Mutating a minibinder against a bacterial glycerophosphodiester phosphodiesterase

The target was a bacterial glycerophosphodiester phosphodiesterase, with this sequence: MNQHLHVQAHRGASIEKRENSLESIQRAVELGADSIEIDIHLLKDETLSVFHDFHVPASTAPKFIGDLTVWEMKKIGAPTLLEVFGLLKSFPSSNLLWLDLELKYLEGHPSSPEREKLVEAVLDCVSMNWQLNRTKFRSFDWKILKCFQAKSVSSVQTIPLLGKTDGDFNEALKLQTEWLAPHVDMLDEKRVSWAHRLGLKIMPYTVNFPADWKKLAGWGVDGITTDDPEGLLQFLERSNR

The starting design was a 79-residue minibinder: MSREELEEFAEELEEAIEYLEEKYGGYDGLTSELRSDVDFMREIAEVIRSGDEEAIADKEKDNLLRRQRGYVRFVLAQR

Predicted complex (target, then binder):
Amino acid sequence: MNQHLHVQAHRGASIEKRENSLESIQRAVELGADSIEIDIHLLKDETLSVFHDFHVPASTAPKFIGDLTVWEMKKIGAPTLLEVFGLLKSFPSSNLLWLDLELKYLEGHPSSPEREKLVEAVLDCVSMNWQLNRTKFRSFDWKILKCFQAKSVSSVQTIPLLGKTDGDFNEALKLQTEWLAPHVDMLDEKRVSWAHRLGLKIMPYTVNFPADWKKLAGWGVDGITTDDPEGLLQFLERSNR
Amino acid sequence: MSREELEEFAEELEEAIEYLEEKYGGYDGLTSELRSDVDFMREIAEVIRSGDEEAIADKEKDNLLRRQRGYVRFVLAQR
């Protein structure tokens, strides 16, 4: 045994439970995932809601999530970030858990406030109610990440999310973060080696099948974001990883 | 929105989808955020093009569509 591969539960244990739910998050804790990734929106009432999409289904027409309050999100079963922290505190073993918060943002979209407002709300919530030194902030919008860096909080850790394009990889290398979170389809063994040469860690998303887990582990990725953390943990145990 | 406005909006939706997909290397190259919003845009365009959207005269649906159109025009301005 030489290297621990970080197992990240994508939206919780989302193959078993509804994504981004308290139940999915609890299951990931019980399984012993190394981290949990969840999606964050700022609501109209400034509550932080755990939910992926920018539109929410409703009886007459979809609604922009940025127009909703915690009451409306509760009706569809979406937890708040505070409720997630409350759940995690009930598990003393969670003090070793990492929490990766994906800040959902589309510039110009009705559901997206000013970047600084979203970043400040998330930083304040985590600082007051959880552990900055066990939290990473990720986004496809890298200006969000720059907002975190500009706040001069010494324990703030950010992760650029990358799509499939080759240009994104080269630009991400310039950000000098500890981790990169690329889409798995843009990754190959040479890119993993190149990132490692620069001192970067790589955690591709979203990887759900054993053949791909084996390939990525063979390339030396530092973690895997998966909907099936139980399956990945079992895979690694059988292979002594 | 009038029928003429809806047809113009459908064209704008299709142009925005094309721009985003080309910029990101196809539908499968879109980020999860953009893919969700592109799916929504495509659904709206299909409803408009089908001609079965006469219920869009509903005030709440009309307001949603106008706000979506504002975002679509913001996207097109990035070209």
């Amino acid at each position: 045994m030489n290297q621990h591969l970080h197992v990240q539960a994508h939206r919780g244990a989302s193959i078993e439970k509804r994504e981004n739910s308290l139940e999915s998050i609890q299951r990931a804790v019980e399984l012993g995932a190394d981290s949990i990734e969840i999606d964050i929106h700022l609501l109209k009432d400034e509550t932080l809601s755990v939910f992926h999409d920018f539109h929410v289904p409703a009886s007459t027409a979809p609604k922009f999530i940025g127009d909703l309050t915690v009451w409306e999100m509760k009706k569809i079963g979406a937890p708040t970030l505070l409720e997630v922290f409350g759940l995690l505190k009930s598990f003393p073993s969670s003090n070793l858990l990492w929490l990766d918060l994906e800040l959902k943002y589309l510039e110009g979209h009705p559901s997206s406030p000013e970047r600084e407002k979203l970043v400040e709300a998330v930083l304040d919530c985590v600082s007051m109610n959880w552990q900055l030194n066990r939290t990473k902030f990720r986004s496809f919008d890298w200006k969000i990440l720059k907002c975190f860096q500009a706040k001069s909080v010494s324990s703030v850790q950010t992760i650029p999310l990358l799509g499939k394009t080759d240009g994104d990889f080269n630009e991400a290398l310039k950000l000098q973060t500890e981790w990169l979170a690329p889409h798995v389809d843009m990754l190959d063994e040479k890119r993993v080696s190149w990132a490692h040469r620069l001192g970067l860690k790589i955690m591709p998303y979203t990887v759900n099948f054993p053949a791909d887990w084996k390939k990525l582990a063979g390339w030396g990725v530092d973690g895997i974001t998966t909907d099936d953390p139980e399956g990945l943990l079992q895979f690694l145990e059988r292979s002594n990883r | 929105m009038s029928r003429e406005e809806l047809e113009e909006f459908a064209e704008e939706l299709e142009e925005a989808i094309e721009y985003l997909e080309e910029k990101y290397g196809g539908y499968d190259g879109l980020t999860s955020e953009l893919r969700s919003d592109v799916d929504f845009m495509r659904e709206i365009a299909e409803v408009i093009r089908s001609g079965d959207e006469e219920a869009i005269a509903d005030k709440e649906k009309d307001n949603l569509l106008r706000r979506q159109r504002g975002y679509v025009r913001f996207v097109l301005a990035q070209r």

All structures and outcomes here are model predictions, and none has been tested experimentally.

The first round introduced D28P, and the binder's predicted grip on the target loosened. D28 sat in the loop before the binder's second helix, where its backbone hydrogen-bonded to target K164. With proline there, the complex could not be placed reliably, so there were no new contacts to inspect. Proline restricts the backbone and has no amide hydrogen, and either property could have upset this loop. The starting design remained the parent.

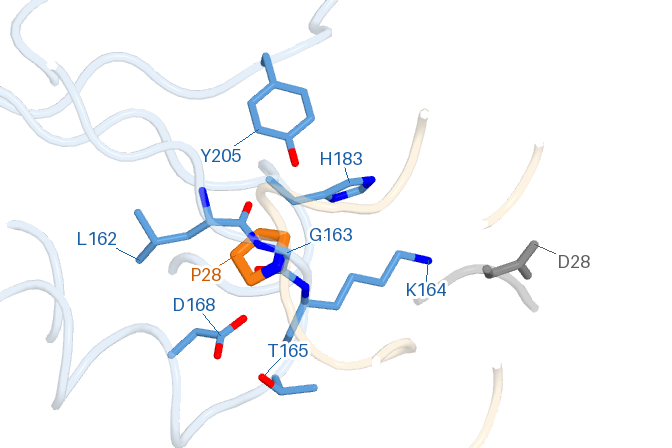
D28P near target K164, T165 and H183, with the variant laid onto the parent's pose; in the close-ups the old side chain is gray, the new one orange and target residues blue. Only one of the repeated predictions is pictured each time, with dashes for its possible hydrogen bonds; only those that persist from model to model count as bonds in the text.

The next mutation, E33D, seemed to help predicted binding. In the second helix, E33 had rested against target F54, K104, L106 and F140 and hydrogen-bonded to the backbone of Y105, with the like charge of E102 nearby. Aspartate, one methylene shorter, stayed against F54 and L106 and formed a salt bridge with K104, while giving up the F140 contact and the Y105 bond. It was still close to E102, so I inferred that the shorter acid simply fitted better among these mixed charges. This variant became the parent.

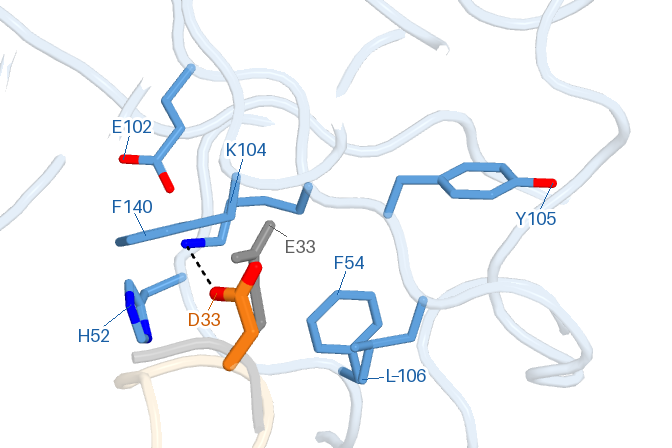
E33D among target F54, E102, K104, Y105, L106 and F140.

Round three combined T31S and E43A, which together were predicted to be beneficial for binding. In the loop, serine lay against target F140 just as threonine had. E43, in the second helix, had only grazed target P62, and alanine made no lasting contact. The more telling changes were next to position 31: binder S32 gained a hydrogen bond to target K104, and D33 settled against K104 and bonded to the Y105 backbone, although binder Y71 lost target P110. Removing the threonine methyl may have let the start of the helix seat better, but the two mutations were not separated. Both were carried forward.

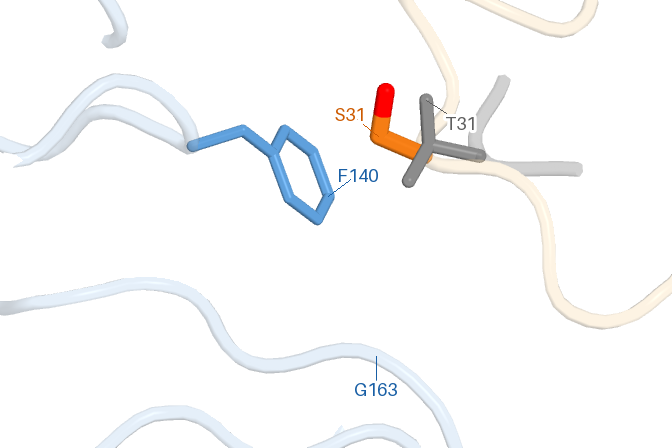
T31S beside target F140 and G163.

For D33E with Q68M, in round four, the computed verdict on binding was strongly unfavorable. Glutamate kept the salt bridge to target K104 and reached F140 again, but lost the bond to the Y105 backbone, and binder D37 came off target L106. In the fourth helix, Q68 had hydrogen-bonded to target H55, whereas methionine lay against F64. Two polar contacts had thus given way to nonpolar ones, though this round could not apportion the damage. The parent was kept.

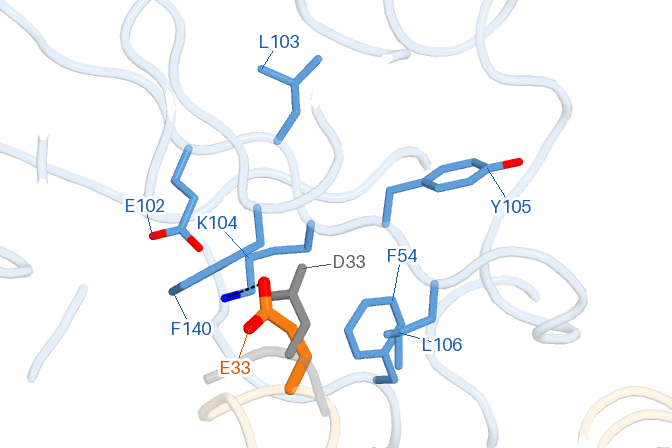
D33E with target F54, E102, K104, Y105, L106 and F140.

Round five paired Y24I with L34W, and the model judged the variant highly detrimental to binding. Y24, in the first helix, had only brushed target T165, and isoleucine made no steady contact. L34 had leaned on target L106, a natural pairing of two aliphatic side chains that tryptophan failed to maintain. Binder S32 also lost its bond to target K104, and D33 its close fit against K104 and its bond to Y105. I suspected that the bulky indole had disturbed the start of the second helix, although Y24I may have contributed. Neither was retained.

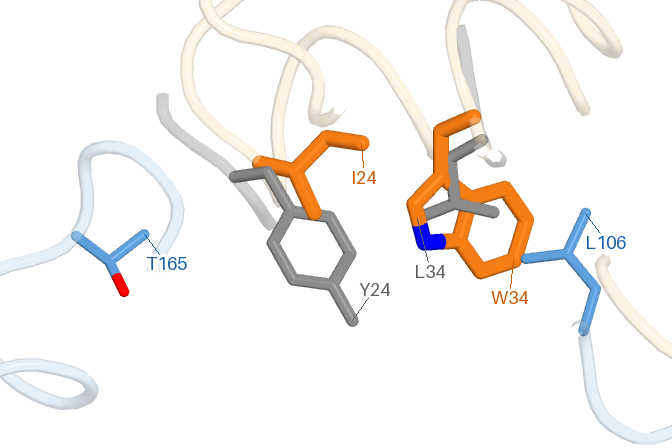
L34W and Y24I, shown with target L106 and T165.

Round six brought R67K and Q68L, and there was reason to expect weaker binding from the pair. Binder R67, in the fourth helix, lay against target F64 and P110 and formed a salt bridge with target D67. Lysine preserved all three interactions. Leucine at 68, like methionine before it, exchanged the hydrogen bond to target H55 for contact with F64. That exchange may have been the cost, or lysine may have been a poorer partner for the carboxylate than arginine, whose flat guanidinium can offer two hydrogen bonds at once. The parent stood.

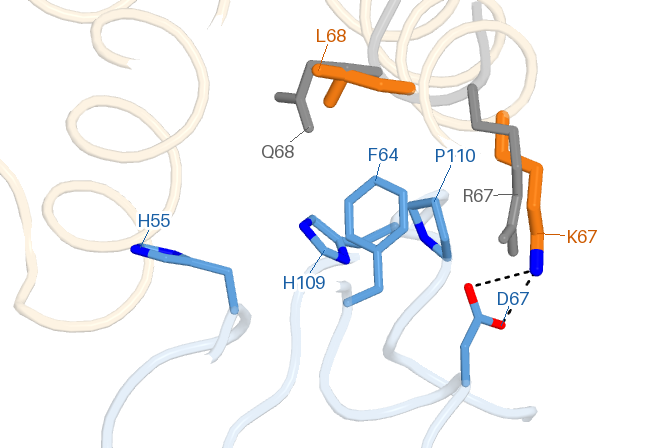
R67K and Q68L near target H55, F64, D67, H109 and P110.

With D33Y, in round seven, the modelled grip on the target loosened drastically. The parent's aspartate had fitted among target F54, K104 and L106, pairing with the lysine and bonding to the Y105 backbone. The tyrosine variant yielded no dependable binding arrangement. A large, uncharged ring cannot supply that salt bridge and was probably too big for the space, so D33 stayed.

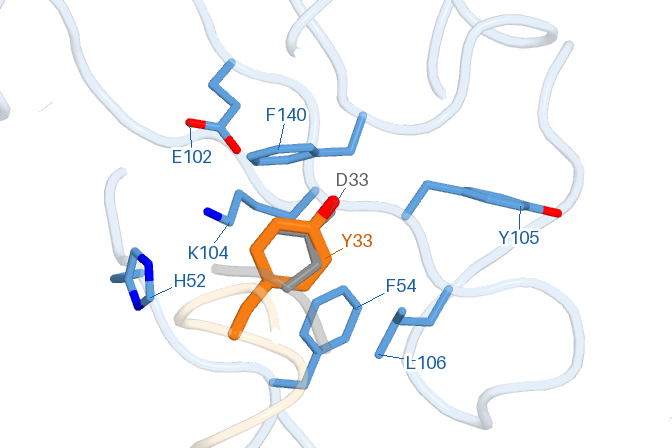
D33Y surrounded by target H52, F54, E102, K104, Y105, L106 and F140.

The R67W mutation of round eight seemed to hurt predicted binding badly. Arginine had done two jobs, providing a long stem to lie against target F64 and P110 and a charged tip for target D67. With tryptophan the model could not settle on a position for the binder. An aromatic group might look attractive beside a phenylalanine and a proline, but it presumably sacrificed both the charge pairing and the flexibility needed to fit there. It was discarded.

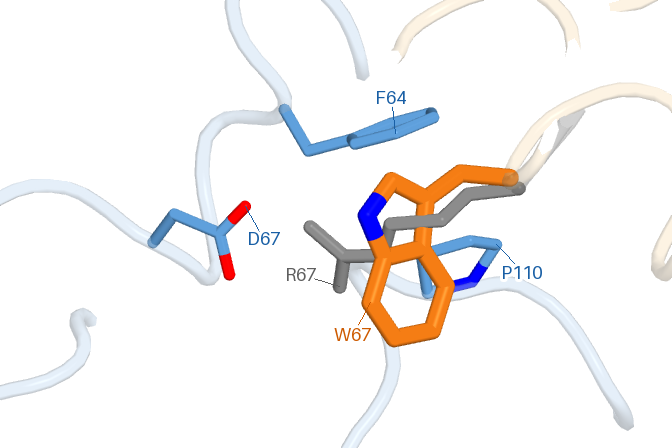
R67W, laid onto the parent's pose, with target F64, D67 and P110.

Round nine made E60D and F74I, a combination predicted to be detrimental to binding. E60, in the third helix, had been only marginally in contact with target T60, and the shorter aspartate had no steady partner. F74, in the fourth helix, had covered target E107 and G108, while isoleucine reached only G108. A broad ring plausibly suits this stretch of loop, where glycine leaves the backbone exposed. However, the hydrogen bonds from binder D37 to target H109 and from binder Q68 to target H55 also disappeared, so the loss could not be pinned on one site. The parent was unchanged.

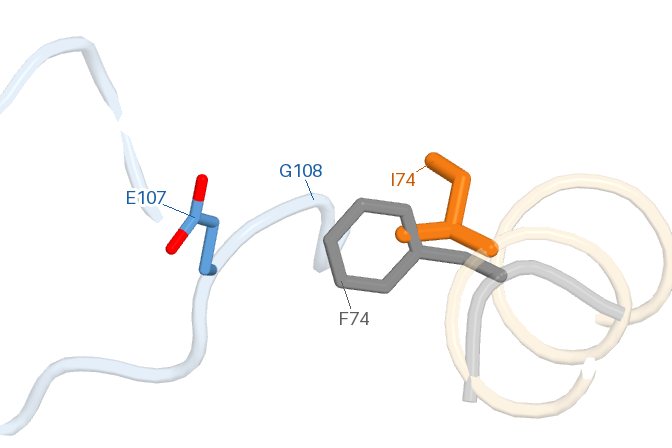
F74I over target E107 and G108.

For D37A with K59Y, in round ten, the binding prediction was strongly favorable. D37, in the second helix, had touched target L106 and hydrogen-bonded to H109, and alanine only skimmed both. K59, in the third helix, had made no stable contact, whereas tyrosine lay against target A61 and P62. Around it, binder F40 gained target F64, D58 gained T60 and Y71 regained P110. Binder S36 and Q68 lost their hydrogen bonds to target D53 and H55, and binder K61 left A61.

The likely reading was that the new ring covered a small nonpolar patch, while alanine spared the cost of holding a carboxylate against a leucine. Neither mutation was tried alone, but together they showed that a design could shed several hydrogen bonds and still improve. Both went into the new parent.

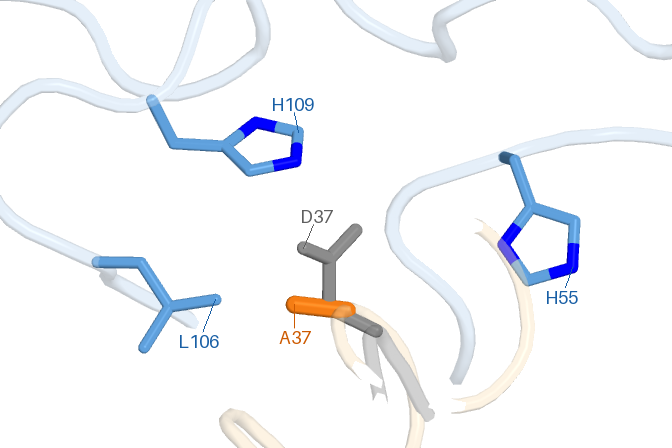
D37A beside target H55, L106 and H109.

Round eleven tested D39F with R67M, and the variant was assessed as very damaging to predicted binding. Position 39, in the second helix, only grazed target H55 as either aspartate or phenylalanine. Methionine at 67 kept the contacts with target F64 and P110 but could not form the salt bridge to target D67. Together with the tryptophan result, this suggested that nonpolar contact alone was insufficient there, although a phenylalanine with so little to touch may have carried its own cost. Both were dropped.

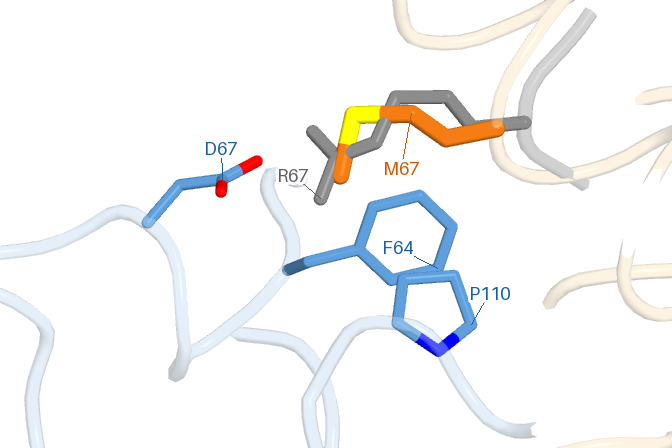
R67M with target F64, D67 and P110.

Round twelve combined D28W and D33E, and binding was expected to be weaker. D28 by then only brushed target K164 and H183. The tryptophan variant restored a hydrogen bond to K164, but through its backbone, with no firm contact from the ring. Glutamate at 33 kept all the aspartate's interactions, including the K104 salt bridge and the Y105 bond, and added F140. The contacts therefore did not explain the decline. The parent was retained.

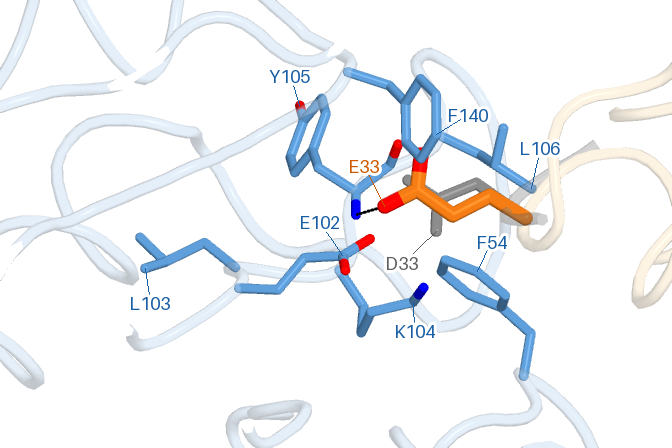
D33E amid target F54, E102, K104, Y105, L106 and F140.

With S32D and L64G, in round thirteen, the computed grip loosened sharply. S32 had nestled against target H52 and hydrogen-bonded to both H52 and K104. Aspartate lost these interactions and touched F140 instead, while adding a second acid beside binder D33, itself already close to target E102. In the fourth helix, glycine all but abolished the contact of L64 with target F64, and binder R67 came off that ring too. Glycine also tends to destabilize helices, so either mutation could have done harm. New contacts with target T60 and K63 did not compensate, and the parent stayed.

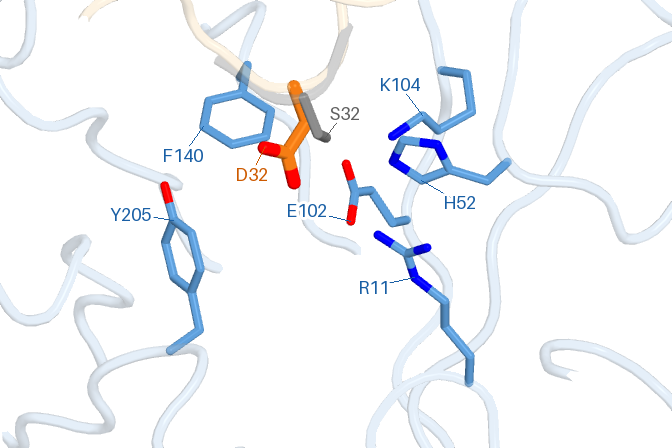
S32D near target H52, E102, K104 and F140.

In round fourteen, D33E on its own seemed to hurt predicted binding. Glutamate again reached target F140 and kept the K104 salt bridge, but lacked the bond to the Y105 backbone. This isolated the preference for aspartate in the current parent. The salt bridge could not account for it, since both acids formed one, and neither could the Y105 bond alone, which had survived in round twelve. Most likely the extra methylene made for a less comfortable fit. D33 was kept.

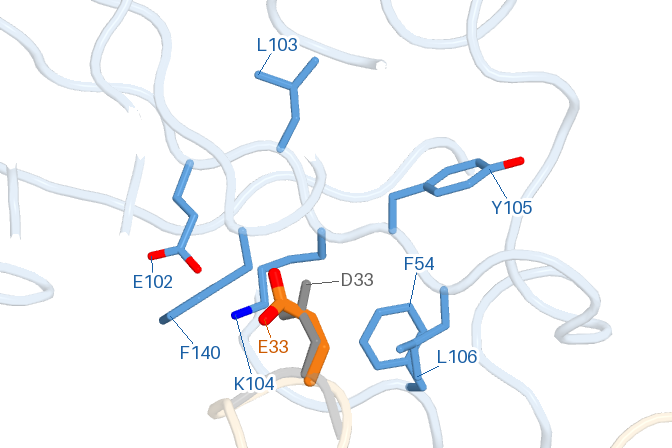
D33E alongside target F54, E102, K104, Y105, L106 and F140.

Round fifteen paired Y24F with K61R, which was essentially neutral for predicted binding. Y24 had made a backbone hydrogen bond to target T165, and K61, in the loop before the fourth helix, had lightly touched target T60. Neither replacement held a steady contact. These conservative swaps apparently removed only peripheral interactions, and the parent remained.

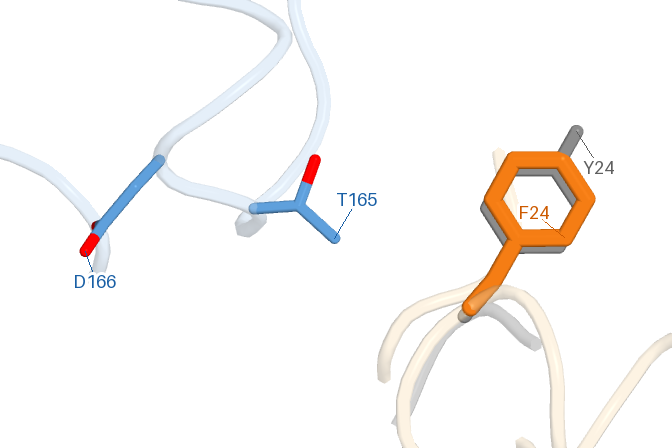
Y24F near target T165 and D166.

The best design overall was the one from round ten, carrying T31S, E33D, D37A, E43A and K59Y. It had a confidently modelled interface and was predicted to bind far better than the start. Its sequence was: MSREELEEFAEELEEAIEYLEEKYGGYDGLSSDLRSAVDFMRAIAEVIRSGDEEAIADYEKDNLLRRQRGYVRFVLAQR

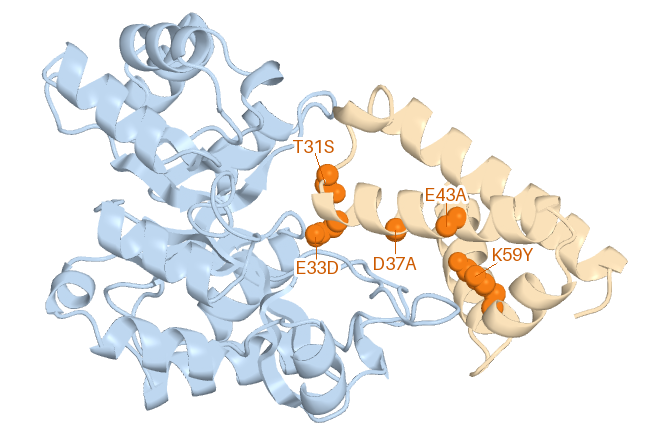
The final complex, with the target pale blue, the binder pale orange and the side chains that differ from the start as orange spheres.

Against this target, the predictions favor compact side chains at the start of the second helix: serine at 31 against target F140, serine at 32 bonding to H52 and K104, and leucine at 34 against L106. The best-supported choice is aspartate at 33, paired with target K104, where glutamate fared worse and tyrosine far worse. On the fourth helix they favor arginine at 67, whose tip meets target D67 while its stem lies against F64 and P110.

Nonpolar contact carries much of the rest, with binder F40, Y59 and L64 covering target A61, P62 and F64, and binder Y71 and F74 spanning the target loop from E107 to P110. Alanine at 37 was favored together with Y59, and alanine at 43 together with S31. The models argue against proline at 28, bulky rings at 33 and uncharged residues at 67. On the weaker evidence of paired mutations, they also discourage an acid at 32, tryptophan at 34, glycine at 64, isoleucine at 74 and nonpolar replacements for Q68.